Target, a DUF6950 domain-containing protein from Hyphomicrobiales: MNTSITNSKRSDGWDRAVEDLASAHIEIAPEWGRSDCLMTVGDAIQAVVGIDPFAEFRGRYRTEAGAARHLRRNGCENVRDVFETFLGLEPVNRFSARRGDVGVMLINDEFTAGFICGSGFAVKQPHGLTFFPATDIVQAYKVGA

Starting design, a 79-residue minibinder: MTLAELEIYLEQLEERKDSLFMQIFIKVKEVRRLKREGAKEHEGEIRRLEREIAALDAIVDGVEEKMDKVKAQIAEAKQ

Computed backbone of the complex, before any changes:
Amino acid sequence: MNTSITNSKRSDGWDRAVEDLASAHIEIAPEWGRSDCLMTVGDAIQAVVGIDPFAEFRGRYRTEAGAARHLRRNGCENVRDVFETFLGLEPVNRFSARRGDVGVMLINDEFTAGFICGSGFAVKQPHGLTFFPATDIVQAYKVGA
Amino acid sequence: MTLAELEIYLEQLEERKDSLFMQIFIKVKEVRRLKREGAKEHEGEIRRLEREIAALDAIVDGVEEKMDKVKAQIAEAKQ
């Protein structure tokens, strides 16, 4: 399962789908279990390779504590573990990462998930998406062949 | 139950689940803190907390099962 995300053929039109996702979410505030940082990155992975990595979690929690419980039950202590352990994605150098790849950065000493698009590294913040430069990425991960 | 009653019951189950999640969240944070301070020194307290977390997890599993049933009933009532 997890190696299939890293090595899947990217969907036809993936690049347009990633940009459309970024545009659609610019002003969508995070909602736990629906539009939080992980759910948004799950949408990006689905757009790129047609696989929803978080299908079983959507709508299953509505609080930070609920999110944390799902992480713990799946062997994760933080968001970075989601990419490395739960999904098992192949890491890629942040300067070699391309549109459609995903990653983590630190915000207030906590790993936060994002995806790479034409405007930069898109990360869910309280107002919607903020786009950060590649230099802020701590670790990027390959999505699709 | 009527559709309205099912929706009220589902919200009550959601609220109970939120409360259980918070209880687990607090206990998990405490276990992690104790492990950082000295897992061997705090071994007894860690085991007690882990048993409490497991018990709460089992209760959550039961609540989620009930919620899935209620959601199915709501979907059927809306057809």

The site comprised a target loop (Gly59 to Thr63), the following helix (Glu64 to Arg73) and Glu77 beyond it. It was rich in arginine, with Arg60, Arg62, Arg69, Arg72 and Arg73 flanking a patch of small residues, Ala65, Gly66 and Ala68. The binder faced it with two helices. All structures and binding outcomes here were computed, and none was measured experimentally.

Trial 1 made the swap F25Y in binder helix 1, where Phe25 rested on target Glu64, Ala65 and Ala68. Predicted binding was essentially unchanged, and the starting design was retained. Tyr25 kept those contacts and hydrogen-bonded to target Glu64, a bond that may only have repaid the cost of displacing water.

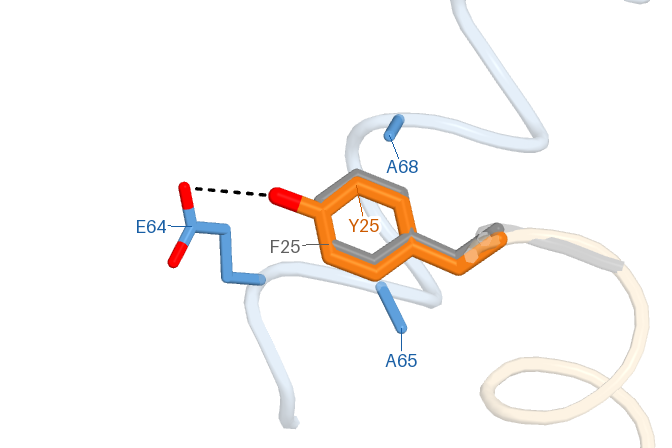
F25Y, with the old side chain in gray, the new one in orange, and target Glu64, Ala65 and Ala68 in blue. The close-ups each come from a single predicted structure, whose polar contacts are dashed; the text goes by what most predictions agree on, which may be fewer bonds.

In trial 2, R32Y replaced a helix 1 arginine that lay against target Glu77. Predicted binding was reduced, so Arg32 stayed. Tyr32 still met Glu77, but a rigid ring may have suited this edge of the site less than a flexible chain.

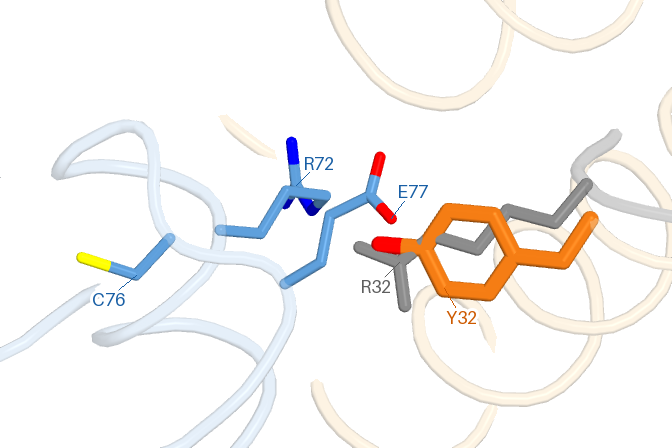
R32Y beside target Arg72, Cys76 and Glu77.

Trial 3 tested K17L, removing a helix 1 lysine that hydrogen-bonded to the backbone of target Arg60. The swap was predicted to boost binding and was carried forward. Leu17 made no lasting target contact, so the benefit probably came from removing a positive charge near the target's arginines, or from stabilizing the binder helix.

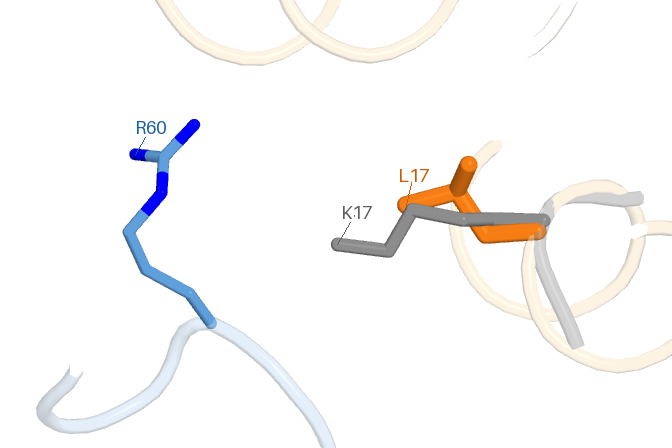
K17L beside target Arg60.

Trial 4 introduced D57Q in helix 2, where Asp57 formed salt bridges with target Arg69, Arg72 and Arg73. Predicted binding was far weaker than for the best design so far, and the swap was dropped. The complex could not be modelled with confidence, leaving the contacts of Gln57 unknown. A neutral amide presumably could not replace a carboxylate within this positive cluster.

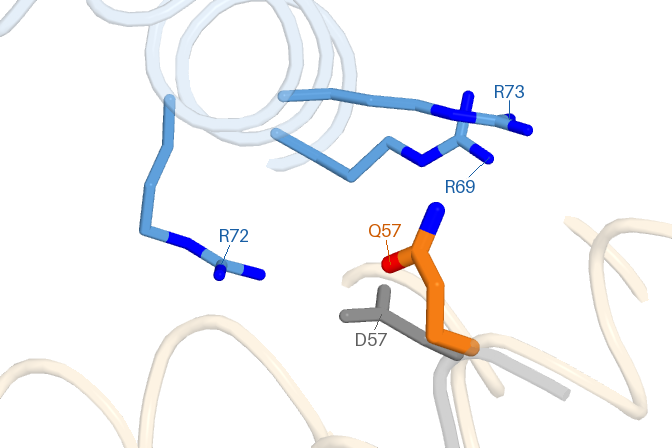
D57Q with target Arg69, Arg72 and Arg73.

In trial 5, I53W enlarged a helix 2 residue that only grazed target Arg72. Predicted binding stayed about the same, and Ile53 was kept. Trp53 was equally peripheral, suggesting that its ring found little to cover, and binder Asp57 no longer packed against target Arg73.

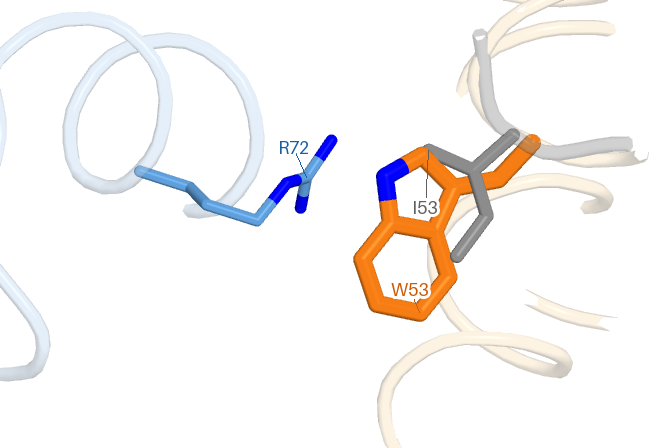
I53W near target Arg72.

Trial 6 applied E64Q to the binder's own Glu64, a helix 2 residue paired with target Arg69. There was no appreciable change in predicted binding, and the swap was set aside. Gln64 gave up the salt bridge and lay against target Arg60, while binder Lys71 no longer sat near that like charge. These effects may have offset each other.

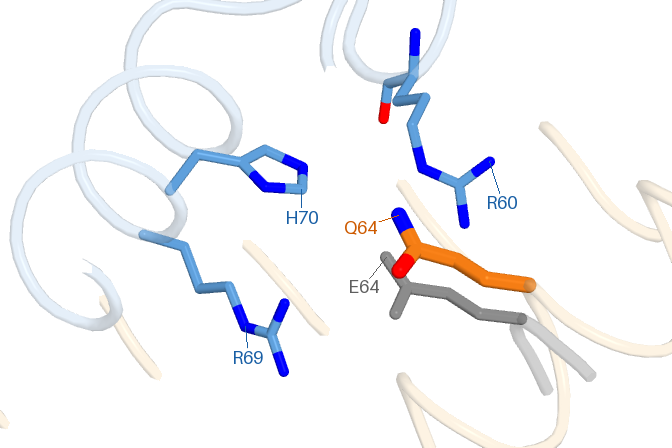
Binder E64Q with target Arg60, Arg69 and His70.

Trial 7, E15Q, neutralized a helix 1 glutamate in marginal contact with target Arg62. Predicted binding held steady, and Glu15 remained. Gln15 also just brushed Arg62, so charge at this position seemed to matter little.

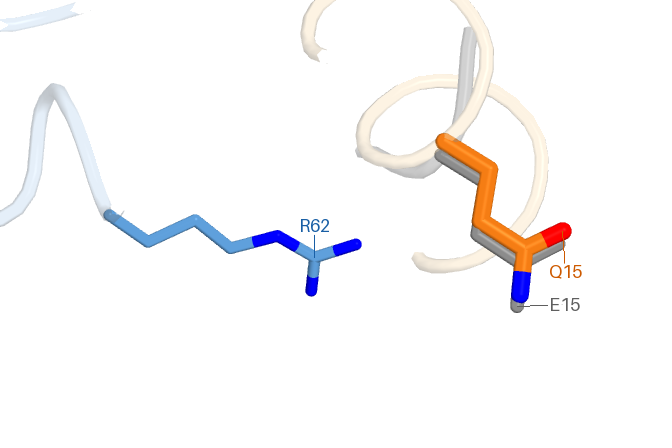
E15Q near target Arg62.

Trial 8 repeated F25Y, now alongside Leu17, at the ring covering target Glu64, Ala65 and Ala68. Predicted binding was again unchanged, and Phe25 was retained. Tyr25 kept both alanine contacts but exchanged packing against target Glu64 for a hydrogen bond, apparently an even trade.

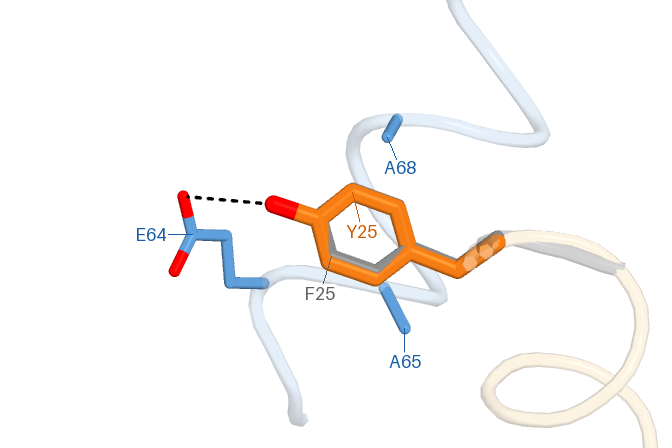
F25Y with target Glu64, Ala65 and Ala68.

In trial 9, E14T shortened a helix 1 residue that leaned on target Arg62. The swap left predicted binding much as it was and was not adopted. Thr14 also reached Arg62, suggesting that this contact did not need a negative charge.

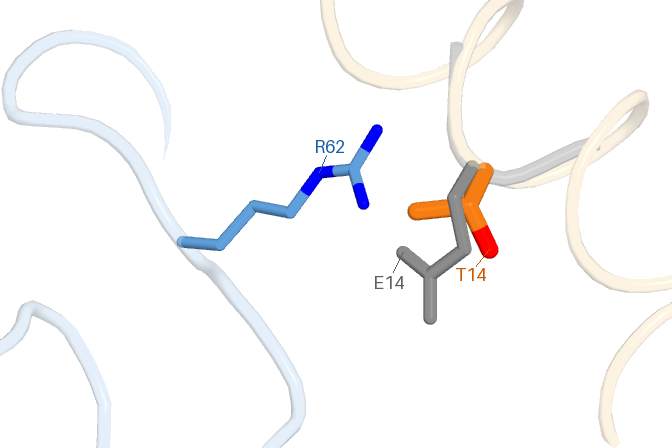
E14T beside target Arg62.

Trial 10 placed V60M in helix 2, where Val60 sat against target Arg69. It was predicted to diminish binding greatly and was discarded. Met60 still touched Arg69, binder Asp57 gained a backbone hydrogen bond with that arginine, and binder Phe25 lost contact with target Glu64. The longer chain may have shifted the binder, although these modest changes did not explain so large a loss.

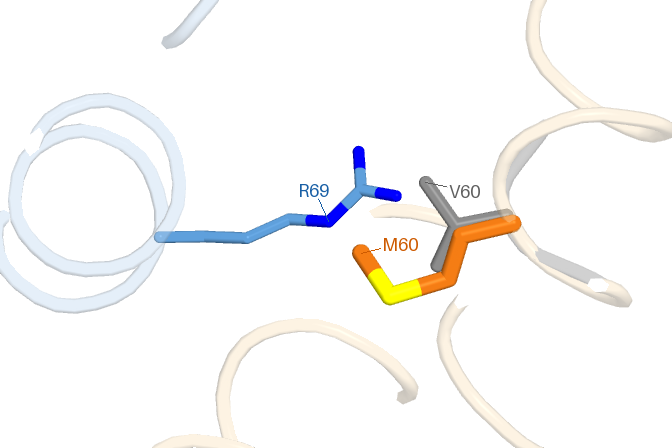
V60M beside target Arg69.

Trial 11 tested F21M at the helix 1 ring lying over target Ala65, Gly66 and Arg69. Predicted binding was similar, so Phe21 stayed. Met21 covered the same residues, suggesting that a sizeable nonpolar chain sufficed. Binder Glu11 lost its salt bridge to target Arg62, and binder Asp57 its packing against target Arg73, at no evident net cost.

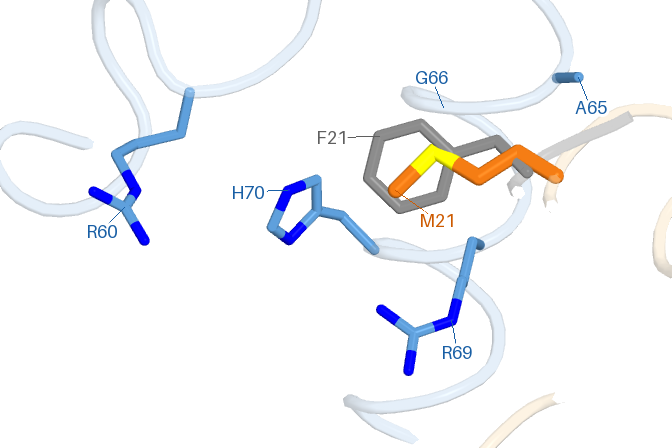
F21M with target Arg60, Ala65, Gly66, Arg69 and His70.

In trial 12, R32M replaced binder Arg32, which only skimmed target Glu77 in the best design so far. Predicted binding was unchanged, and the swap was not kept. Met32 had no persistent target contact. This suggested that the earlier tyrosine penalty arose from shape more than from lost charge, though that trial preceded K17L.

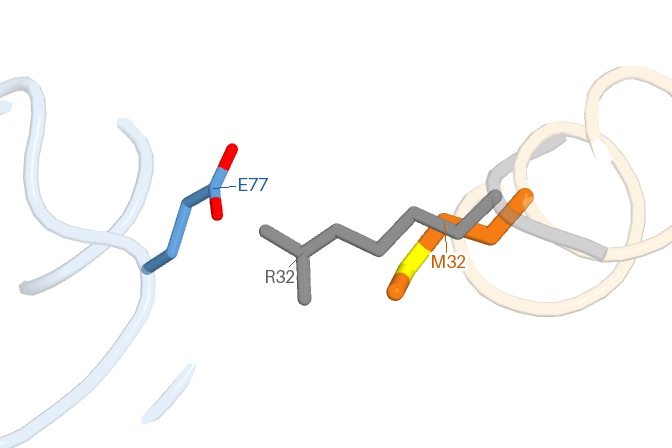
R32M near target Glu77.

Trial 13 made E14Q, substituting an amide for the binder carboxylate next to target Arg62. Predicted binding scarcely moved, and Glu14 remained. Gln14 preserved the contact, as might be expected from its similar size.

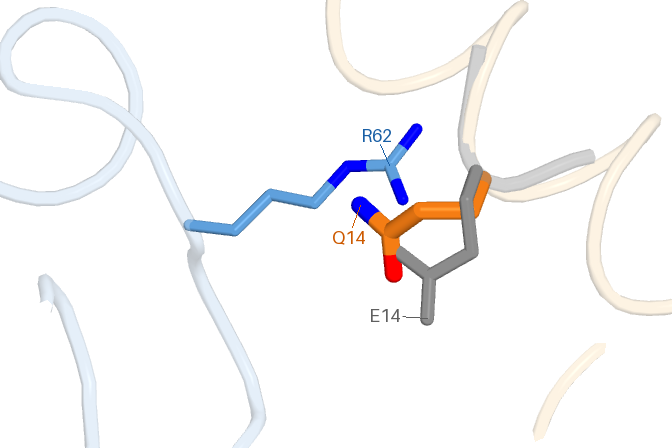
E14Q beside target Arg62.

Trial 14, E14D, kept the charge but shortened the same glutamate lying against target Arg62. Predicted binding was about equal to that of the best design so far, which was retained. Asp14 still met Arg62, so a small difference in reach appeared unimportant.

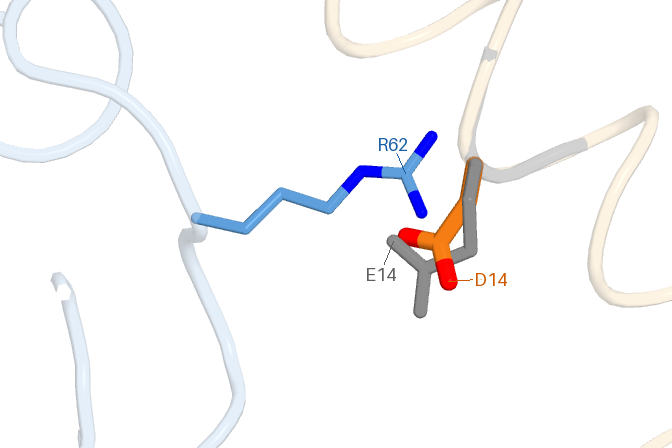
E14D beside target Arg62.

Trial 15, E14W, put an aromatic side chain in place of that glutamate, whose only target partner was Arg62. Predicted binding was improved, and the swap joined K17L in the best design so far. Trp14 spread across target Arg60, Tyr61 and Arg62, and binder Arg32 gained a salt bridge to target Glu77. A broad indole can stack against arginines and aromatic rings, and it probably covered loop surface that glutamate, threonine, glutamine and aspartate could not.

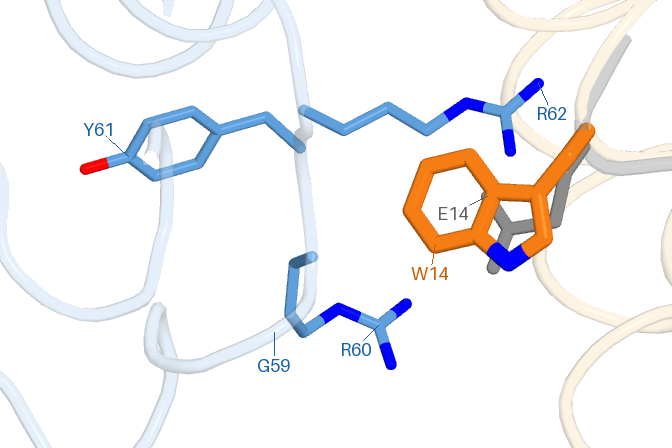
E14W with target Gly59, Arg60, Tyr61 and Arg62.

In trial 16, I24A trimmed a helix 1 residue in faint contact with target Arg69 and Arg72. Predicted binding was effectively the same, and Ile24 was kept. Ala24 grazed only Arg72, implying that the isoleucine contributed little. The salt bridge from binder Arg32 to target Glu77 disappeared without apparent penalty.

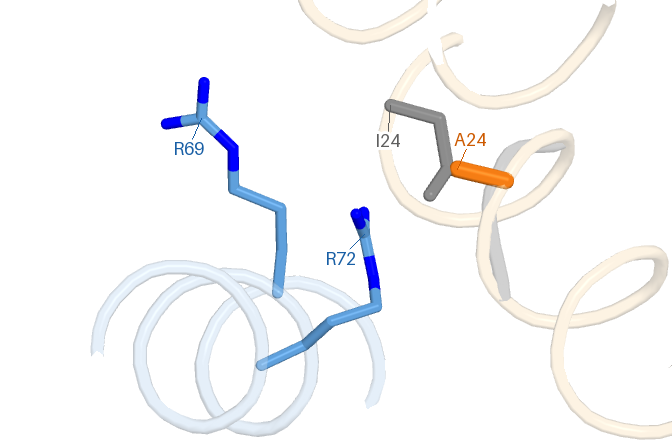
I24A near target Arg69 and Arg72.

In trial 17, I24W enlarged the same isoleucine at the fringe of target Arg69 and Arg72. Predicted binding was weaker, and the swap was rejected. Trp24 pressed against target Ala68, Arg69 and Arg72, but binder Asp57 lost its salt bridges to Arg72 and Arg73, and binder Arg32 its packing against target Glu77. The ring seemed to gain its contacts at the expense of more valuable charge pairs.

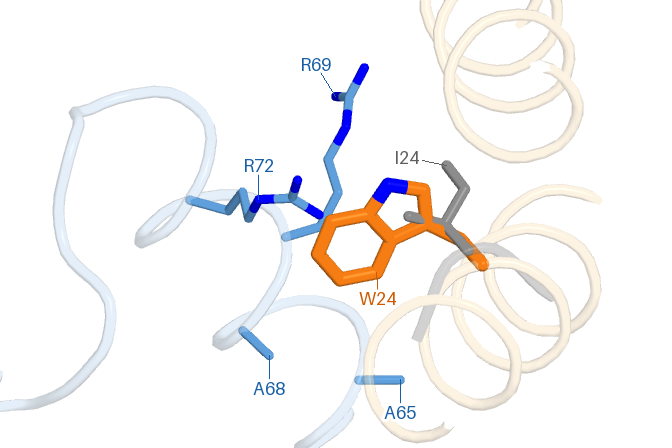
I24W with target Ala65, Ala68, Arg69 and Arg72.

The best design overall carried E14W and K17L. Its interface was modelled with confidence, and its predicted binding was far stronger than that of the starting design.

Final design: MTLAELEIYLEQLWERLDSLFMQIFIKVKEVRRLKREGAKEHEGEIRRLEREIAALDAIVDGVEEKMDKVKAQIAEAKQ

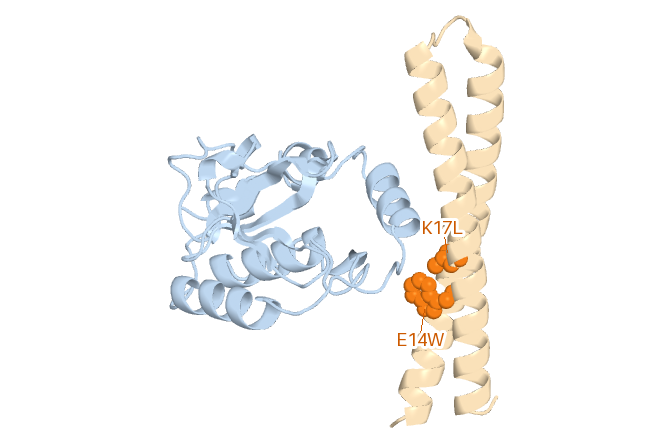
The final complex, with the target in pale blue, the binder in pale orange, and the E14W and K17L side chains as orange spheres.

The predictions favored a binder that met this target's arginines with acidic side chains. The clearest case was binder Asp57, facing target Arg69, Arg72 and Arg73. Binder Asp61 joined that cluster, while binder Glu11 and Asp18 paired with target Arg62 and binder Asp68 with target Arg60, although these positions were not varied. The charges of binder Glu15 and Glu64 were individually dispensable.

For packing, the predictions favored tryptophan at binder position 14 over the target loop, a compact valine at 60 against target Arg69, and large, mostly nonpolar residues over the alanine and glycine patch: phenylalanine or methionine at 21, and phenylalanine or tyrosine at 25. Leucine was preferred to lysine at 17, near target Arg60. The binder changes to avoid were neutralizing Asp57, lengthening Val60, and placing a bulky aromatic ring at 24 or 32.